User: How does a small helical binder grip a surface crowded with carboxylates, which repel other acids and are costly to bury? My target is a DUF4240 domain-containing protein from Bacteroidota.

Target sequence: MTEEKFWEIIEKSWQDSPELKKQRDEANNDENSLEQLSYQLEEDITENYIKRLSKLKKEELTKFIHILEERIYHIDRKEIHTYTDGSDDGFLYCRCFILGMGKSYYELIDKTPSKAKFDLEAEGFGFSAYQVYEELFNEEFDRYSKHSMESCSNSEGWIE

Starting minibinder: MTEEEFADDELARFLYEYMVRRFAEGKGVSEHELERILRRLERRDPSGEAARAMRRLYEELRR

Backbone model:
Amino acid sequence: MTEEKFWEIIEKSWQDSPELKKQRDEANNDENSLEQLSYQLEEDITENYIKRLSKLKKEELTKFIHILEERIYHIDRKEIHTYTDGSDDGFLYCRCFILGMGKSYYELIDKTPSKAKFDLEAEGFGFSAYQVYEELFNEEFDRYSKHSMESCSNSEGWIE
Amino acid sequence: MTEEEFADDELARFLYEYMVRRFAEGKGVSEHELERILRRLERRDPSGEAARAMRRLYEELRR
């Protein structure tokens, strides 16, 4: 499992719903379009994503989840928080949305935090990989062993 | 009354239909999700009318 393969799985989850992929690709960072997509991300896209993750072997899903946690940790920064959410609880879910929208959107917000949108969340997408792991293998995933997804855990992003 | 309050706005109508569907499926909507939806409607309609209408809908559906 590589970072390239990580993003490919997310992109294929969108490709499994061609009309939603088209809506995403044509959204042009429009707030109303992105908000409507956030509900579809949590529902149809997450369903597609779960099906694709369920095909991974244990070792590959473990590596996938470690990349997921690191990519969420990476955007745990005050500058991104400023443009997404004023509460600590919601910020994690906003970062789940940023990642769930795919590599292009993730890189846009990573480079240009001011392009983020307020209160767009995707908790269900962000946490579904843990549920897949636990259901397939009948054991809890050892969360945050390398990077924590919790808000403010990336101290370099909050110091200024 | 509630449908008409949401009719002029694509996003508000989408959120109305979402709320109705969640309760029809027996899934409901958490307090966190409701608060997020209300904040979105307040940003869109500063008068608060859309948010108040959505809160009334929520209370009717959870009964």

Advisor: Charge, hydrogen bonding and packing all need weighing. The structures and binding effects here are computed, not measured.

User: Binder F14 rests on target Q36 and Y39, while H32 touches target Y93 and hydrogen-bonds to E121. If we make F14M and H32R, do we lose affinity?

Advisor: Yes, predicted affinity falls. The mutant has no reliable pose, and either replacement could be responsible.

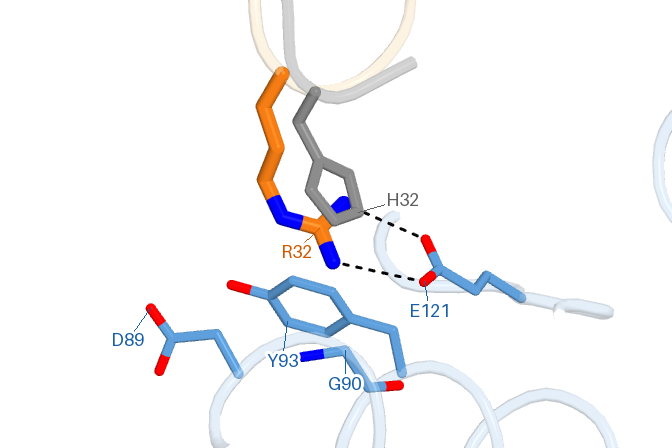
H32R near target D89, G90, Y93 and E121, with the old side chain gray, the new orange and target residues blue. Only one of the repeated predictions is pictured each time, with dashes for its possible hydrogen bonds; a bond that most other predictions lack is treated as absent in the text.

User: Binder E10 only grazes target Q36. Is the E10D mutant going to bind worse?

Advisor: No, about equally in the prediction. The shorter acid makes no lasting contact, but there was little to lose.

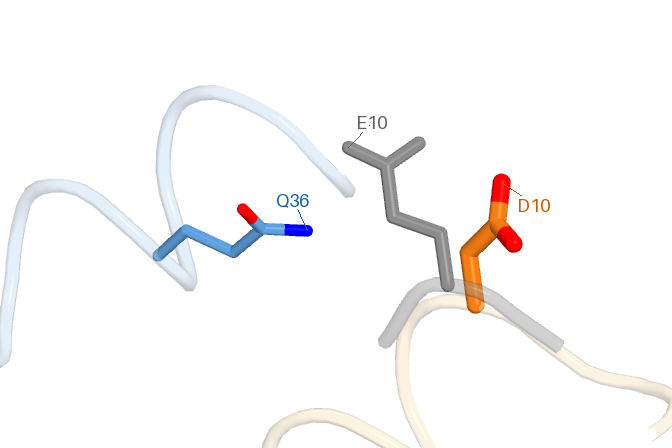
E10D near target Q36.

User: Binder R43 pairs with target E31 and leans on F118. Is R43K something I'd regret ordering?

Advisor: Not really; predicted binding is unchanged. Lysine keeps neither contact, so they seem dispensable, though small rearrangements elsewhere may compensate.

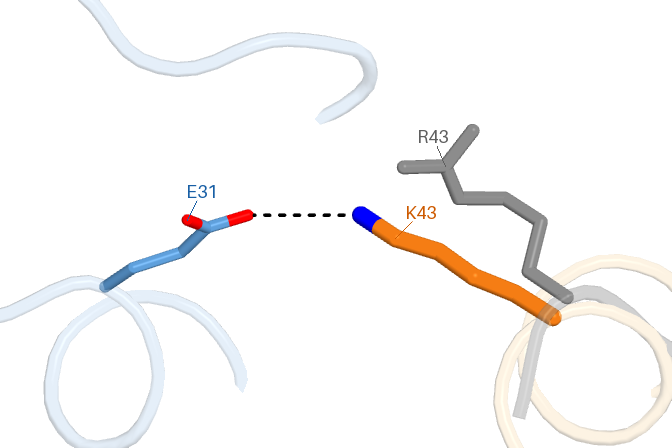
R43K near target E31, with the old binder overlaid on the new pose.

User: Binder R36 hydrogen-bonds to target Y39 and the D119 backbone, and lies against D119 and E121. Does R36L cost affinity?

Advisor: No, predicted affinity is kept. Leucine still covers target D119 and E121, while binder R40 takes over bonding to target Y39. Charge appears optional here.

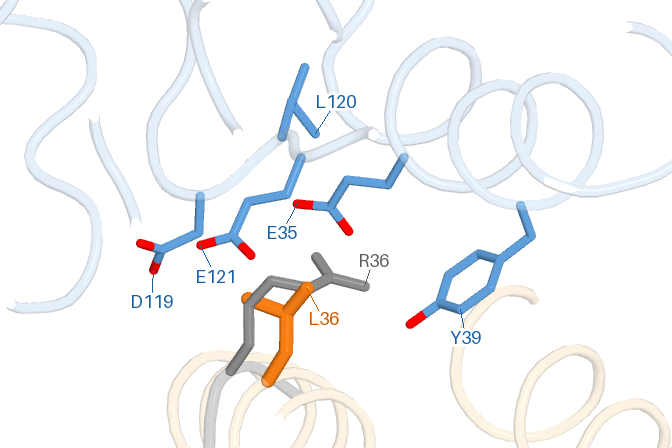
R36L near target E35, Y39 and D119 to E121.

User: Binder L11 sits against target E35. Will L11M bind worse?

Advisor: No, about equally, as modelled. Methionine also reaches target Q36, but remains a greasy group beside polar ones.

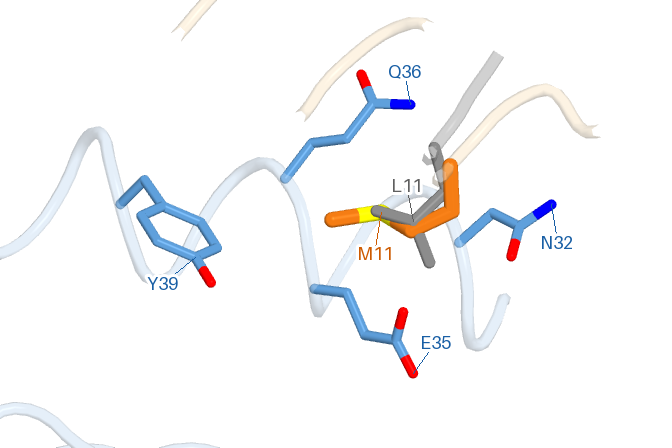
L11M near target N32, E35, Q36 and Y39.

User: Would I regret H32R alone, given that histidine's contacts with target Y93 and E121?

Advisor: Not really; computed binding holds. Arginine stays on target Y93 and forms a salt bridge with E121. The earlier loss therefore points to F14M, or to the combination.

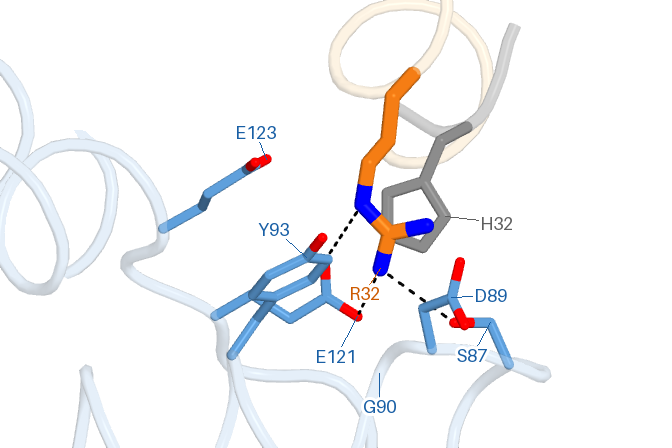
H32R near target D89, Y93, E121 and their neighbors.

User: Back to binder R36, which touches target Y39, D119 and E121. If we make R36G, do we lose affinity?

Advisor: Yes, predicted affinity drops, and the pose becomes uncertain. Glycine probably forfeits the packing that leucine preserved, and may loosen the helix.

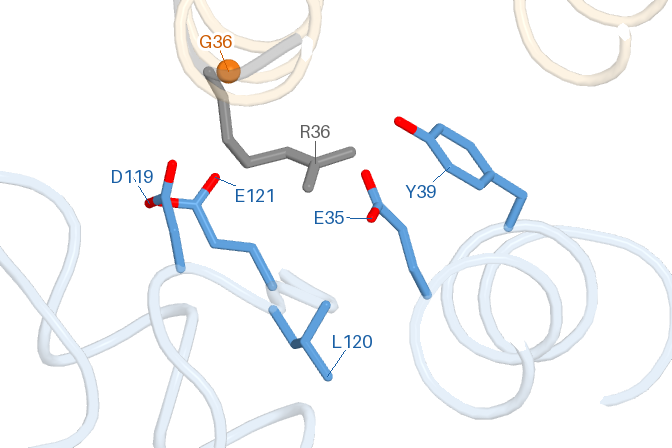
R36G near target E35, Y39 and D119 to E121.

User: Binder L15 touches target Y39, and R39 pairs with target D119. Does a mutant with L15Q and R39Q bind worse?

Advisor: Yes, it is predicted to, and it finds no dependable pose. Polarity beside the tyrosine or the missing salt bridge could each explain that.

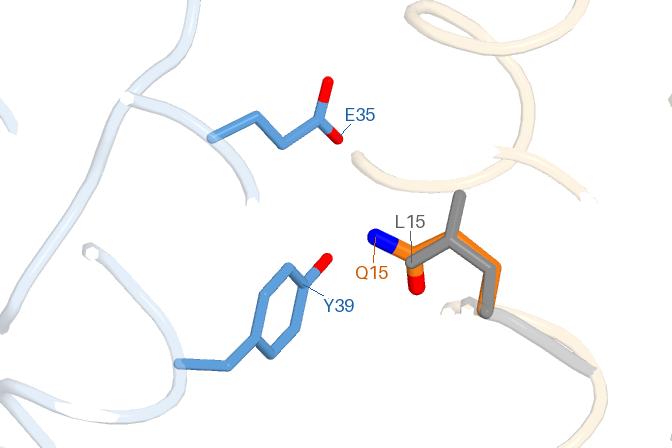
L15Q near target E35 and Y39, with the mutant overlaid on the earlier design's pose.

User: Is L11N, replacing the leucine against target E35, an order I'd regret?

Advisor: No, it improves predicted binding and becomes the current lead. Asparagine touches target N32 and hydrogen-bonds to E35, plausibly satisfying a carboxylate that leucine and methionine merely cover.

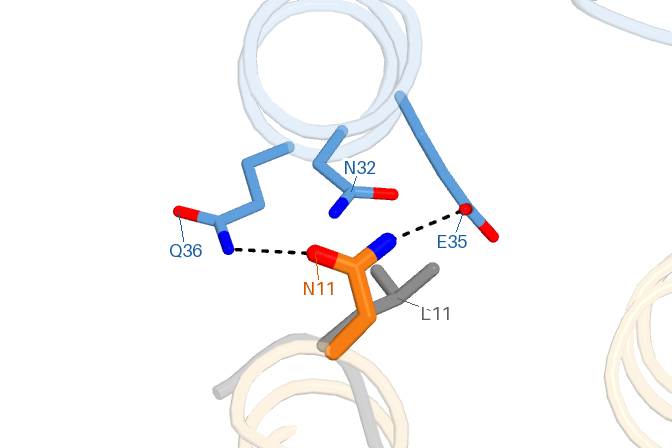
L11N near target N32, E35 and Q36.

User: In the current lead, Y18 lies on target Y39 and R21 pairs with target E43. Do Y18W and R21E together lose affinity?

Advisor: Yes, modelled affinity falls. Tryptophan keeps target Y39 and hydrogen-bonds to E43, but the new glutamate has no stable partner. I suspect the charge reversal, though neither replacement is isolated.

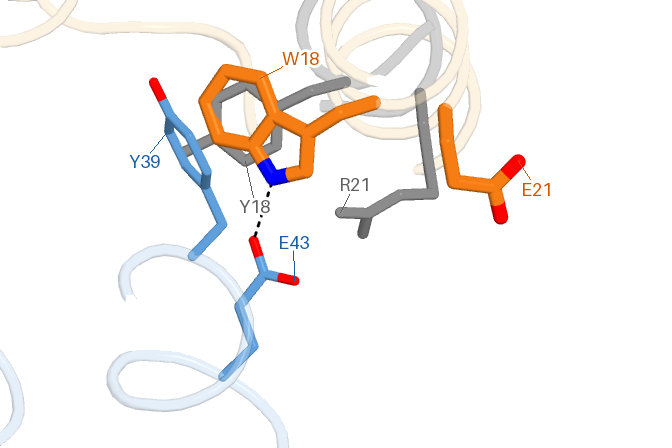
Y18W and R21E near target Y39 and E43.

User: Will R36K bind worse, with lysine replacing the arginine on target Y39, D119 and E121?

Advisor: Yes, worse by prediction. The pose shifts, lysine engages target E42 and the E121 backbone, and binder H32 loses its target Y93 contact and E121 hydrogen bond. Since leucine is tolerated, fit seems to matter more than charge.

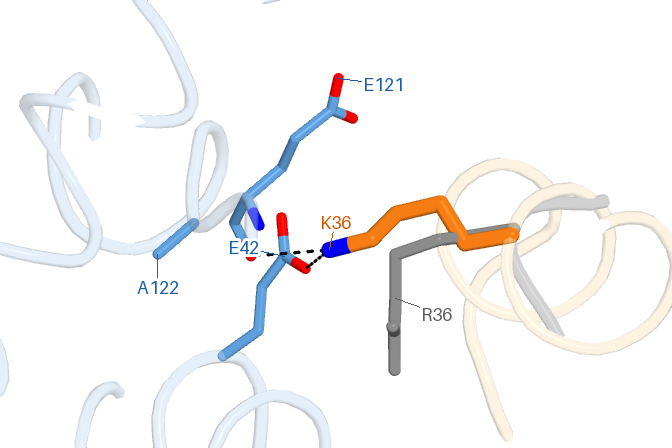
R36K near target E42, E121 and A122, with the old binder overlaid on the new pose.

User: Binder R39 now pairs with target D119, touches S87 and hydrogen-bonds to the G86 backbone. Would I regret R39E?

Advisor: Probably; predicted binding gets far worse, with no trustworthy pose. Glutamate cannot donate that hydrogen bond and likely repels target D119.

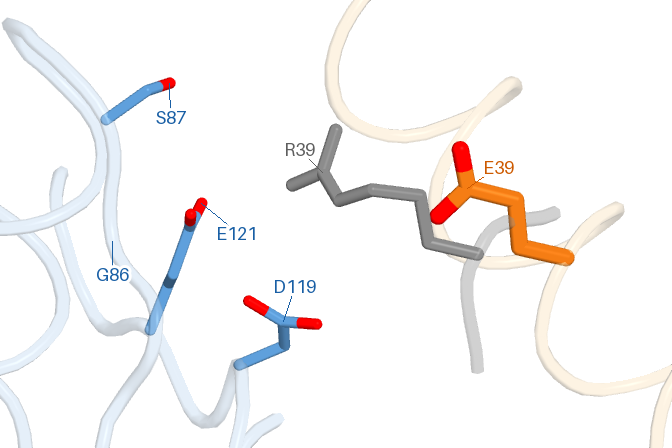
R39E near target G86, S87, D119 and E121.

User: Binder L15 rests on target Y39. If we make L15A, do we lose affinity?

Advisor: No, we gain it in the prediction, and this mutant becomes the current lead. Alanine still touches target Y39, while binder N11 gains contacts with target Q36 and the N32 backbone. A smaller nonpolar side chain may let the helix settle closer.

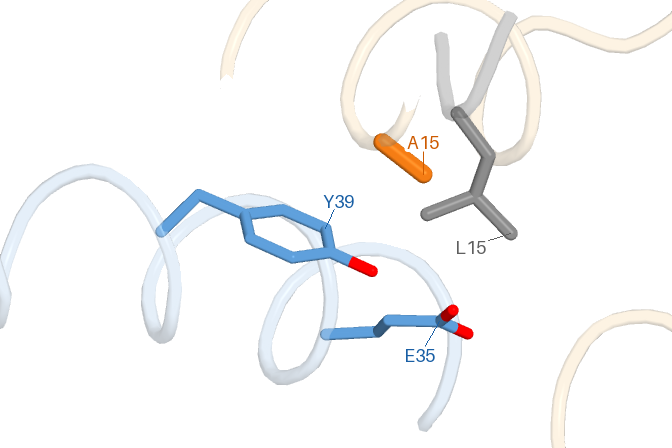
L15A near target E35 and Y39.

User: Binder N11 now hydrogen-bonds to target N32, E35 and Q36, while loop residue K27 brushes target E43. Will N11D with K27Q bind worse?

Advisor: Yes, far worse, as computed. Aspartate keeps the bond to target Q36 but puts negative charge beside E35, and glutamine makes no lasting contact. Repulsion is the likelier cause, though K27Q may contribute.

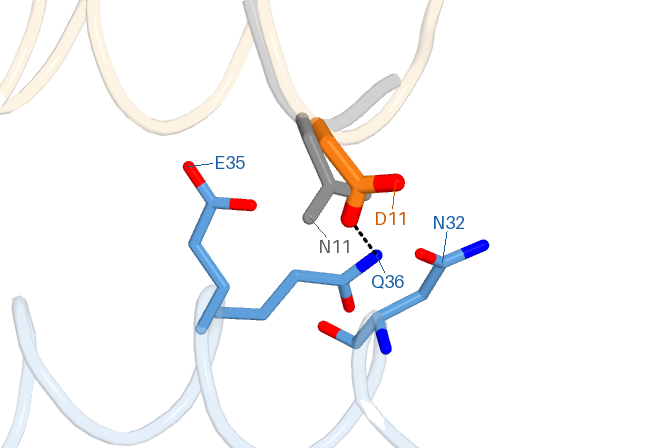
N11D near target N32, E35 and Q36.

User: Binder Y18 lies across target Y39, E42 and E43. Is Y18R something I'd regret?

Advisor: Probably; expected binding is far worse. Arginine touches target Y39 and pairs with E43, but binder A15 loses target Y39, and binder R21 loses its salt bridge to target D44. The ring's shape apparently matters more than another charge.

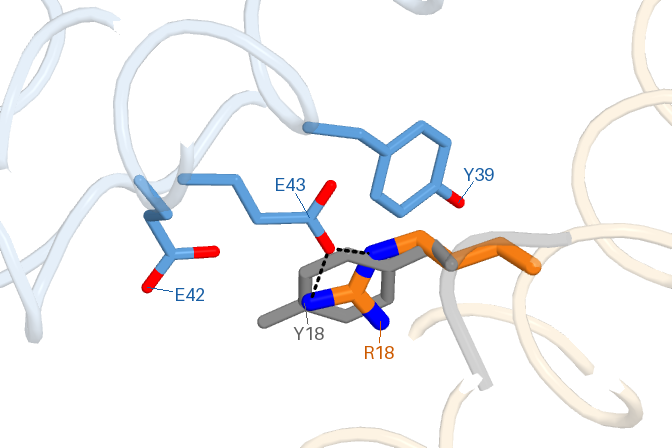
Y18R near target Y39, E42 and E43.

User: Binder R40 pairs with target E31 and E35, touches D119 and L120, and hydrogen-bonds to the F118 backbone. Binder E42 has no regular partner. Do R40M and E42A together cost affinity?

Advisor: No, the predicted gain is large, making this the current lead. Methionine lies against target E35, and alanine has no steady contact. Binder R36 now pairs with target E35 and regains a hydrogen bond to Y39, while binder N11 loses its bond to target E35. Less crowding among arginines or removal of an acid might help, but the contacts cannot apportion credit.

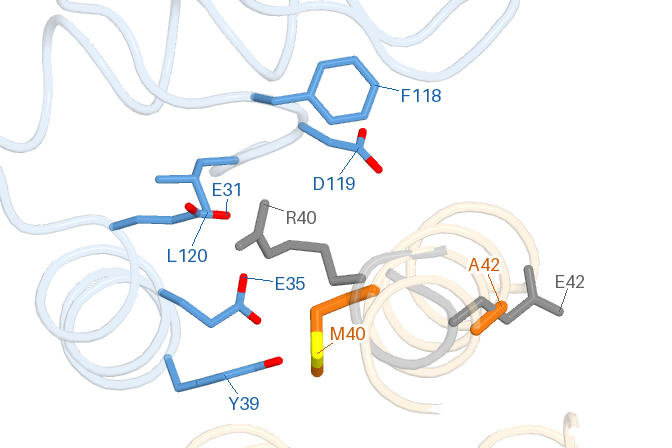
R40M and E42A with target E31, E35, Y39 and F118 to L120.

User: Which design is best overall?

Advisor: That mutant, carrying L11N, L15A, R40M and E42A. It has a confidently modelled interface and is predicted to bind far better than the start.

Final sequence: MTEEEFADDENARFAYEYMVRRFAEGKGVSEHELERILRMLARRDPSGEAARAMRRLYEELRR

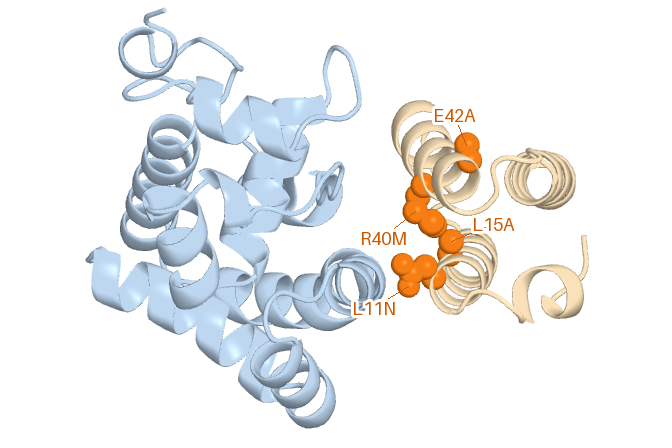
The final complex, with the target pale blue, the binder pale orange and side chains that differ from the start as orange spheres.

User: So what does this target want?

Advisor: The predictions favor nonpolar packing around target Y39, with well-placed polar partners nearby. On the binder's second helix, that means aromatic F14 and Y18, a small A15, a neutral amide at 11 beside target N32, E35 and Q36, and R21 facing target E43 and D44.

On the third helix, they favor R39 against target G86 and D119, histidine or arginine at 32 against target Y93 and E121, and arginine or leucine at 36. M40 and A42 are supported only as a pair.

They disfavor an acid at binder position 39, and probably at 11 and 21, as well as glycine or lysine at 36 and arginine at 18. Even on this acidic surface, positive charge appears useful only where the side chain fits.